Student: The target is a tetratricopeptide repeat-containing protein from Alphaproteobacteria, possibly just one domain: MRKAADILYLLSTYAIKGQFVEKALIYSQSGHHLFPQDTRLLETYVFSLLLNGNYEKAEEVLKSTDIRSQNLDFLRLRLSMILKKTTEEKTQLARMYLST

The starting design is a 75-residue minibinder: MEEALSRYFSPETREKIREVMERVLSPEEREAFLRKLDEGDLDAYVLAAIFLAVAERGASLEEAREQYREFEALT

Co-folded model of the target and the binder:
Amino acid sequence: MRKAADILYLLSTYAIKGQFVEKALIYSQSGHHLFPQDTRLLETYVFSLLLNGNYEKAEEVLKSTDIRSQNLDFLRLRLSMILKKTTEEKTQLARMYLST
Amino acid sequence: MEEALSRYFSPETREKIREVMERVLSPEEREAFLRKLDEGDLDAYVLAAIFLAVAERGASLEEAREQYREFEALT
């Protein structure tokens, strides 16, 4: 059990709940860097990127990972709407999200 | 928040963090870090968690300093 990962996740979520979006990004980026296989930290990092408007970086991170989760699929779908992807692309992402 | 954090910062955990802190930070940096922790500064709690991650992985002093520099550059 990685106690440090739990602490980093807690602090990142606290920053998000307090609407400290810049700190949420910094904390979750550090967490994901230290624990790249921790799904919670990846989800929090991507979400924090969206909160800060860093859409291209969010897409890059999502494309570079093999990790699948319902939350990541939701974030992929949400990002596709922000980036104005084609109807075909958005439909495929919606099906992936709904099948998880 | 402070109650949830206190669960993670047992005496054993604090000792692990201190050992890394003493090897990575200069005396001036240590004083600033400990003061910020006492004040409840979230950046300081994150740095404490980074030091704990270094201890949990058995990372070298060089790796610990790199993690510190990377975090300080972001804050």

How does it sit?

Tutor: All structures and binding effects here are model predictions, not experimental findings. The binder's first helix lies against target Ile7, Leu10 and Leu11. Its fourth runs from target Tyr27 across Leu11, Leu8 and Ile7 to Phe35, and its fifth meets target Ile26, His33 and Leu34. Binder Asp43 adds a salt bridge to target Lys23.

Student: What happens with Ala49Phe and Glu70Leu in the binder?

Tutor: Predicted affinity decreases sharply. Ala49, in the fourth helix, rests against target Ile7 and Leu8, while Glu70, in the fifth, only grazes target His33. The variant has no reliable placement. A ring may not fit where a methyl group sits, but either change could be responsible.

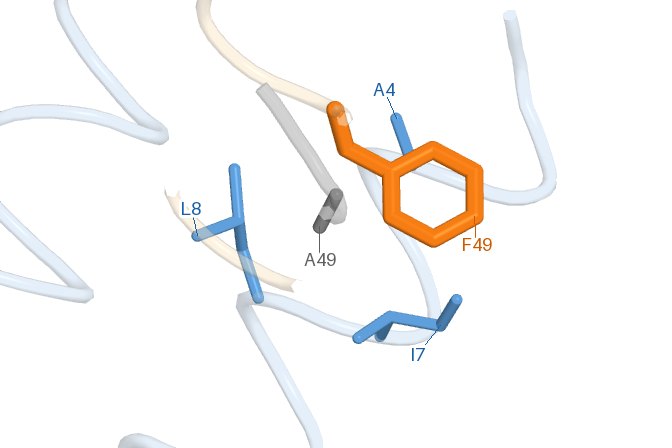
Ala49Phe beside target Ala4, Ile7 and Leu8, with the old side chain gray, the new one orange and target residues blue. Only one of the repeated predictions is pictured each time, with dashes for its possible hydrogen bonds; a bond that most other predictions lack is treated as absent in the text.

Student: And Phe71His?

Tutor: It is predicted to impair binding greatly. In the fifth helix, Phe71 lies against target Ile26, whereas histidine meets target Tyr27. Binder Gln67 trades its hydrogen bond to target His33 for one to Ser30, and binder Glu63 takes up His33. A polar ring may suit this greasy spot poorly.

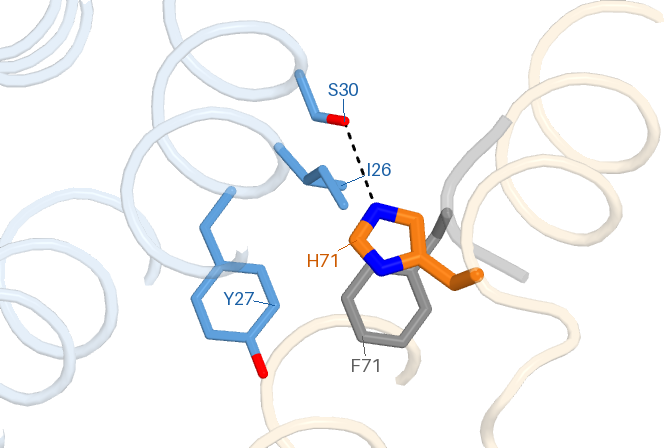
Phe71His near target Ile26, Tyr27 and Ser30, with the old binder laid onto the new pose.

Student: What about Leu5Phe with Arg57Met?

Tutor: That design is far inferior by the score. Leu5, in the first helix, touches target Leu10 and Leu11; Arg57, in the fourth, hydrogen-bonds to the backbone of target Leu34. Methionine's side chain cannot replace that bond, but with no dependable pose and paired changes, the cause is uncertain.

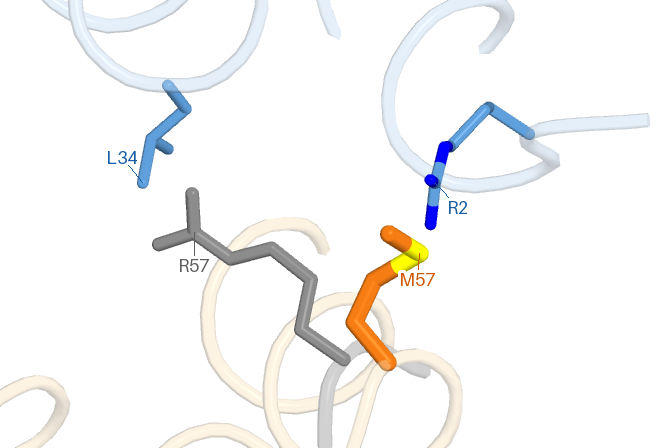
Arg57Met near target Arg2 and Leu34, overlaid on the earlier design's pose.

Student: Arg57Leu by itself?

Tutor: It is expected to hurt badly. Leucine cannot make the bond to target Leu34 either, and no trustworthy pose emerges. Position 57 may need a polar side chain.

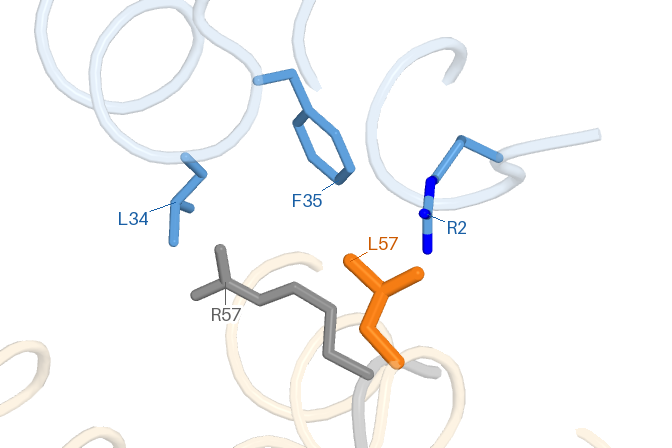
Arg57Leu near target Arg2, Leu34 and Phe35, overlaid on the earlier design's pose.

Student: How does Ala49Phe do with Thr75Ile?

Tutor: Predicted affinity decreases steeply, and the placement is unreliable. Thr75, at the binder's tip, only brushes target Ile26. Both designs with Phe49 fare badly, suggesting crowding against target Ile7 and Leu8, though neither isolates it.

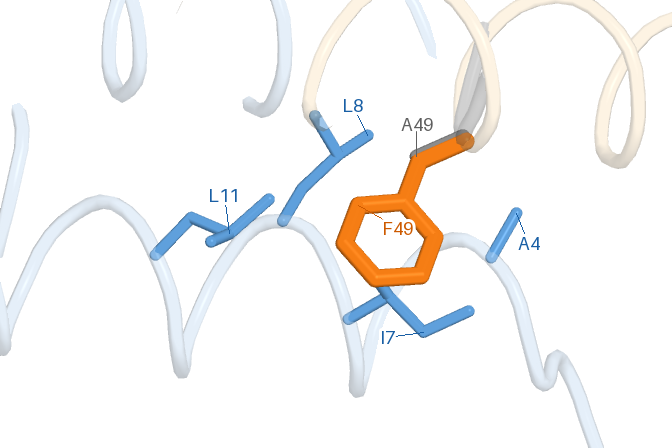
Ala49Phe near target Ala4, Ile7, Leu8 and Leu11, overlaid on the earlier design's pose.

Student: What does Arg57Asp do?

Tutor: It is predicted to improve binding, making this the best design so far. Aspartate gives up the bond to target Leu34, but forms a salt bridge with target Arg2 and touches Phe35. Elsewhere, binder Tyr8 gains a hydrogen bond to target Asp6, and binder Glu2 and Leu5 reach target Tyr14 as binder Leu42 leaves it. So the old backbone bond is dispensable. A negative charge plausibly suits the neighborhood of target Arg2 better than a positive or greasy group.

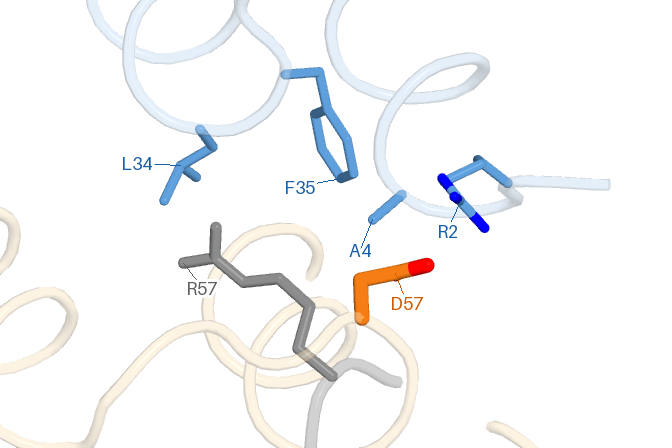
Arg57Asp among target Arg2, Ala4, Leu34 and Phe35.

Student: Building on Asp57, what about Asp43Tyr and Asp57Asn?

Tutor: Together they are expected to hurt severely, and the pose becomes uncertain. Asp43, in the fourth helix, pairs with target Lys23 and hydrogen-bonds to target Tyr27; Asp57 pairs with target Arg2. Neither replacement is charged, so neither can keep its salt bridge. Their separate costs are unknown.

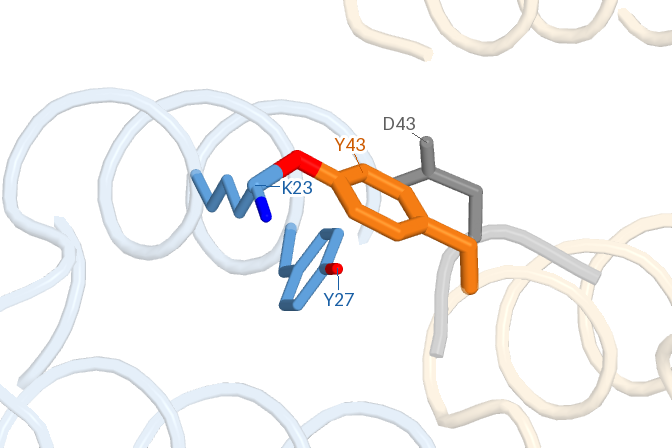
Asp43Tyr beside target Lys23 and Tyr27.

Student: And Phe9Ala?

Tutor: Predicted affinity decreases a great deal. Phe9, in the loop after the first helix, covers target Ile7, and the alanine variant has no credible pose. The ring probably supplies hydrophobic contact that a methyl cannot, and may also support the binder's fold.

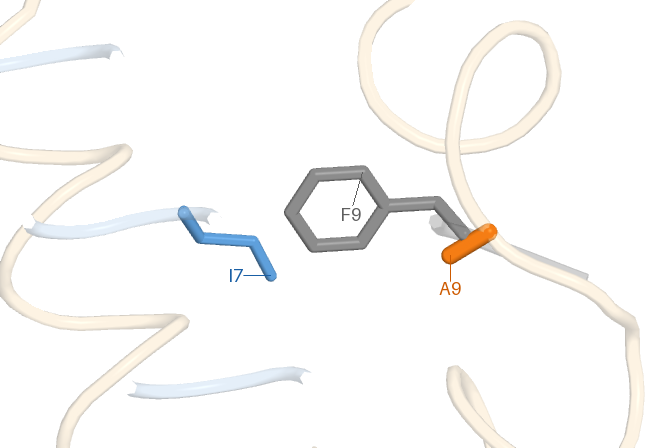
Phe9Ala near target Ile7, overlaid on the earlier design's pose.

Student: How about Val46Ala with Phe71Ile?

Tutor: This is superior by the score and becomes the best design so far. In the fourth helix, Val46 touches target Leu8, Leu11 and Tyr27; alanine keeps only Tyr27. Phe71, by now against target Ile26 and Tyr27, gives way to an isoleucine that just skims Ile26. Binder Gln67 settles against target Ser30 and binder Leu74 against target Lys23, while Asp57 loses its salt bridge. Smaller nonpolar side chains may let the helices seat better, but this design cannot divide the credit.

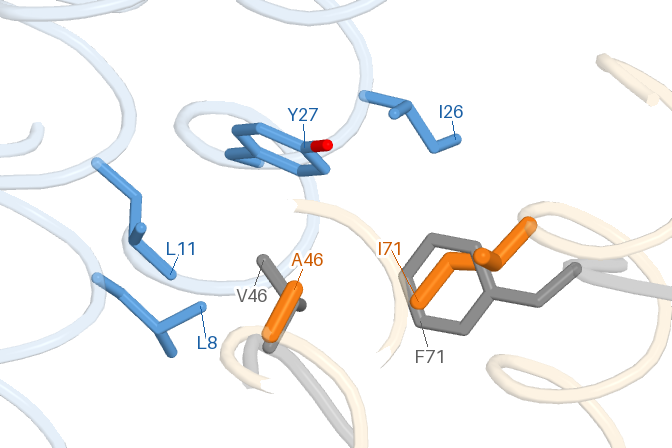
Val46Ala and Phe71Ile with target Leu8, Leu11, Ile26 and Tyr27.

Student: With Ala46, Asp57 and Ile71 carried forward, what does Gln67Arg do?

Tutor: Predicted affinity is essentially unchanged. Both side chains lie against target Ser30 from the fifth helix, but glutamine hydrogen-bonds to Ser30 and arginine to target His33. It looks like an even trade, and Gln67 stays.

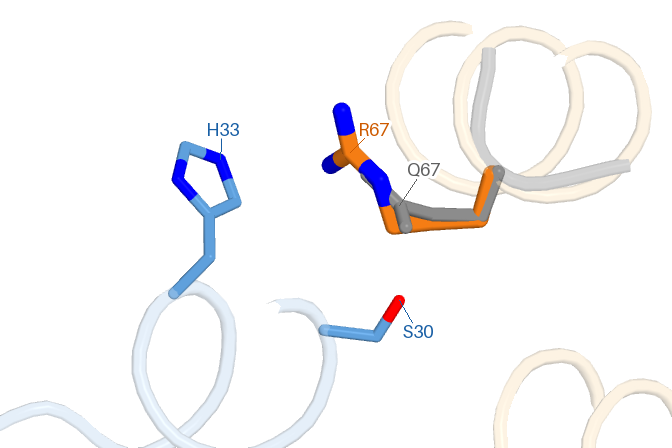
Gln67Arg beside target Ser30 and His33.

Student: Glu63Asp?

Tutor: The two are level by the score. The shorter acid, also in the fifth helix, keeps the hydrogen bond to target His33 and adds contact with Leu34, while binder Leu74 leaves target Lys23. Either acid seems to serve, and Glu63 remains.

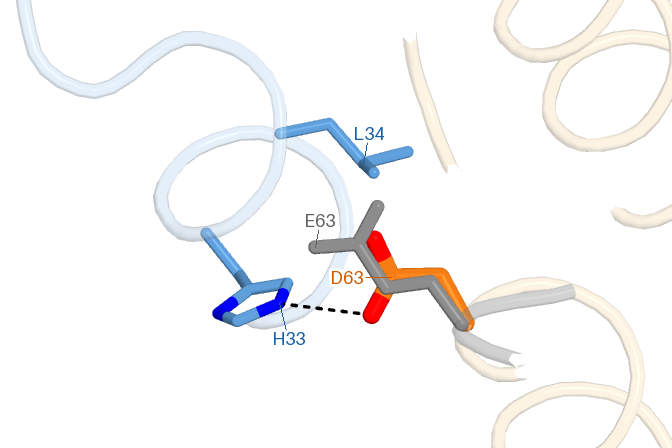
Glu63Asp beside target His33 and Leu34.

Student: What if Ala4Glu accompanies Gln67Arg?

Tutor: The pair is expected neither to help nor to hurt. Ala4, in the first helix, hardly reaches target Leu10 and Tyr14. Glutamate hydrogen-bonds to Tyr14, as does the backbone of binder Met1. Arg67 rests on target Ser30 without glutamine's bond. Neither change is kept.

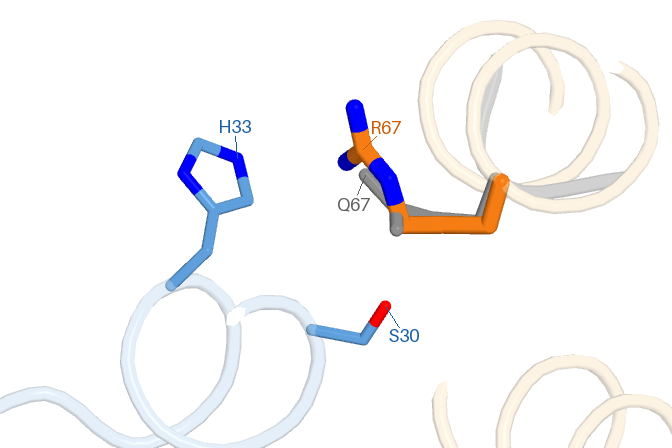
Gln67Arg near target Ser30 and His33.

Student: And Thr13Tyr with Leu52Tyr?

Tutor: They are predicted to impair binding heavily. Thr13, in the second helix, hydrogen-bonds to target Lys3; tyrosine loses that and meets target Ile7. Position 52, in the fourth helix, touches target Lys3 with either side chain. The lost bond or the added bulk could explain it.

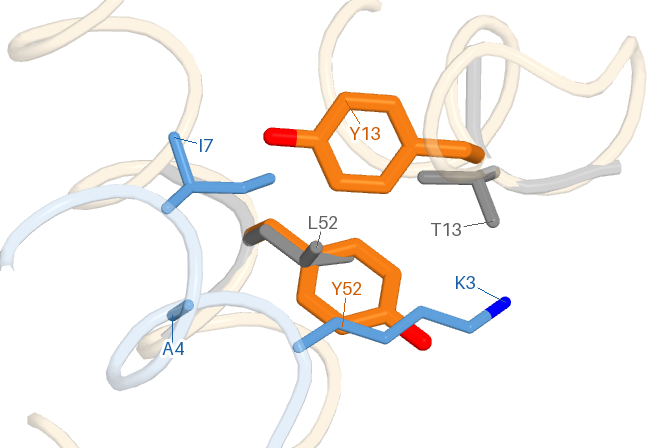
Leu52Tyr and Thr13Tyr around target Lys3, Ala4 and Ile7.

Student: What does Leu5Val do?

Tutor: Predicted affinity holds about steady. Leucine touches target Ile7, Leu10 and Tyr14, and valine only Leu10, so the extra reach seems to matter little. Leu5 stays.

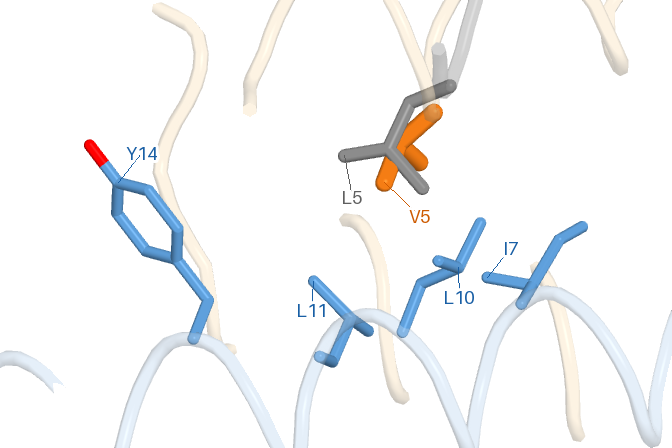
Leu5Val facing target Ile7, Leu10, Leu11 and Tyr14.

Student: Glu2Leu together with Ala4Glu?

Tutor: By the score, it is comparable to the best design so far and does not replace it. Position 2, in the first helix, has no lasting target contact with either residue. Glu4 again bonds to target Tyr14.

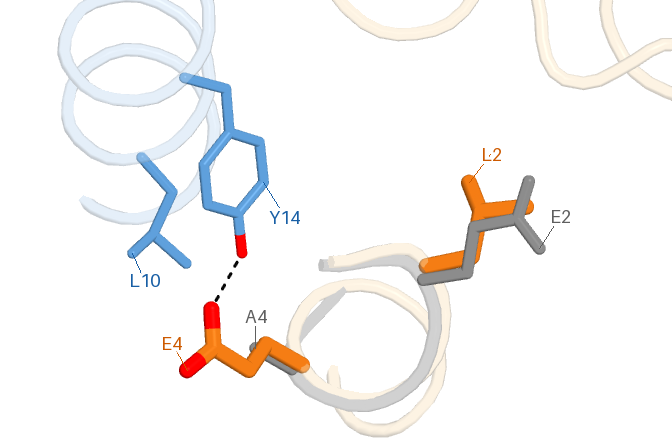
Ala4Glu and Glu2Leu, with target Leu10 and Tyr14.

Student: And Ala4Glu alone?

Tutor: It is predicted to leave binding much as it is, so Ala4 remains. Glu4 and the binder's Met1 backbone both bond to target Tyr14. Hydrogen bonds at the rim may simply replace ones made with water.

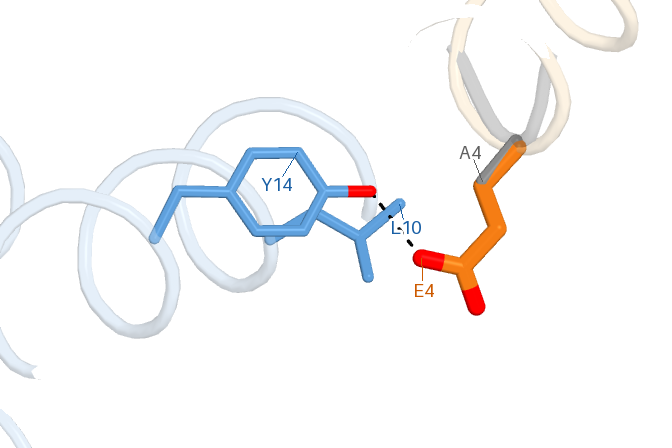
Ala4Glu beside target Leu10 and Tyr14.

Student: What about Tyr45His and Ala49Glu?

Tutor: That design is much inferior by the score and has no convincing pose. Tyr45, in the fourth helix, lies on target Leu11, and Ala49 on target Ile7 and Leu8. Burying a charge there is probably costly, though histidine may also cover Leu11 less well.

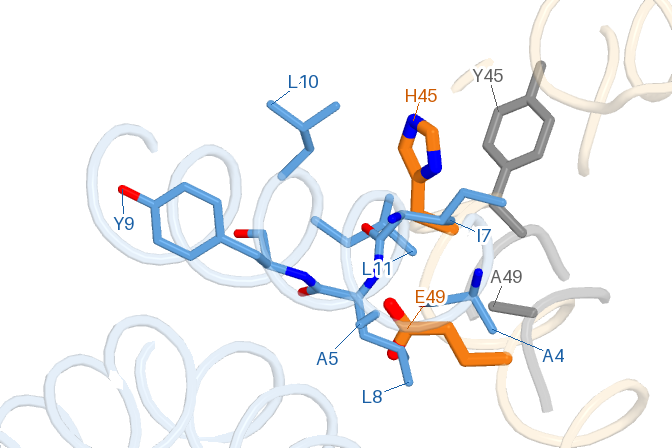
Ala49Glu and Tyr45His near target Ile7, Leu8 and Leu11, overlaid on the earlier design's pose.

Student: How does Leu5Phe do alone?

Tutor: Predicted affinity barely moves, and Leu5 stays. The ring keeps leucine's contacts and adds target Leu11, while binder Tyr8 loses its bond to target Asp6. This tolerance points toward Arg57Met as the trouble in their earlier pairing, although the surrounding design differs.

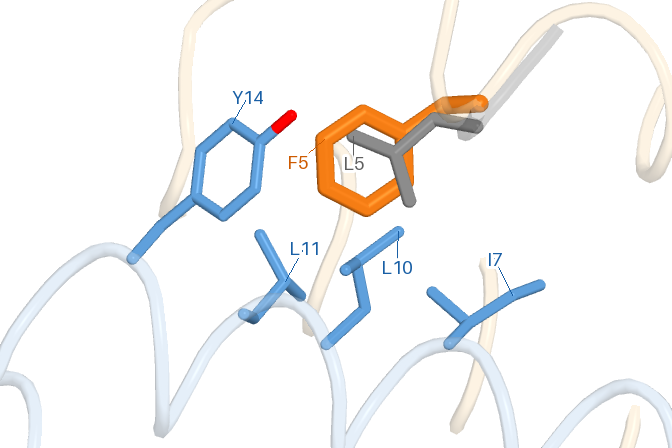
Leu5Phe against target Ile7, Leu10, Leu11 and Tyr14.

Student: And the reversal, Ala46Val?

Tutor: It is expected to hurt. Valine keeps target Tyr27 and regains Leu11, yet the design falls behind. That isolates alanine as the preferred residue here, at least alongside Ile71. Valine's branch may hold the helices apart, although the contacts alone don't show this.

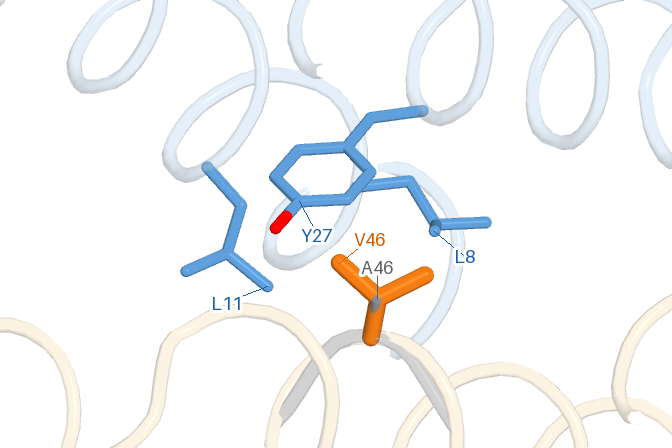
Ala46Val beside target Leu8, Leu11 and Tyr27.

Student: Which design is best overall?

Tutor: The one carrying Val46Ala, Arg57Asp and Phe71Ile. It is far superior to the start by the score, with a confidently predicted interface.

Its sequence is: MEEALSRYFSPETREKIREVMERVLSPEEREAFLRKLDEGDLDAYALAAIFLAVAEDGASLEEAREQYREIEALT

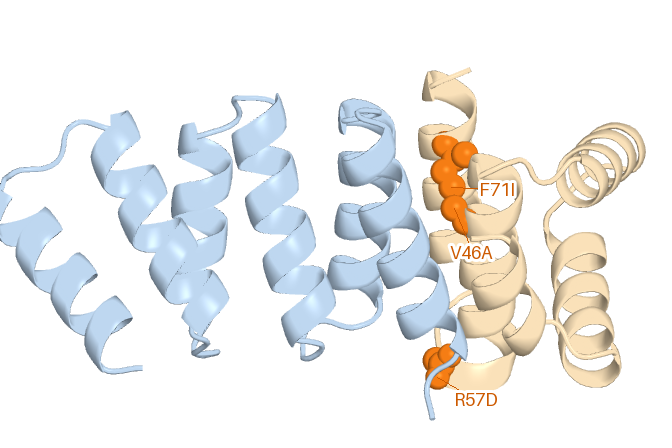
The final complex, target pale blue and binder pale orange, with side chains that differ from the start as orange spheres.

Student: So what does this target want from a binder?

Tutor: The predictions favor close hydrophobic cover of target Ile7, Leu8, Leu10 and Leu11. Binder Phe9 matters on its own, with Tyr8 and Tyr45 alongside, while position 5 accepts valine, leucine or phenylalanine. They favor alanine at 46 and apparently at 49, though 49 never changes alone. Position 71, near target Ile26, seems to want a nonpolar residue.

Around that core, they favor aspartate at binder position 57, even though its salt bridge does not persist. Binder Asp43, facing target Lys23 and Tyr27, and Thr13, facing target Lys3, look worth keeping, on evidence from paired changes only. The substitutions at binder positions 2, 4, 63 and 67 make little difference.

The predictions argue against bulk or charge at 49, leucine at 57, histidine at 71, losing the ring at 9, and tyrosines at 13 and 52 together. A snug fit appears to count for more than added contacts.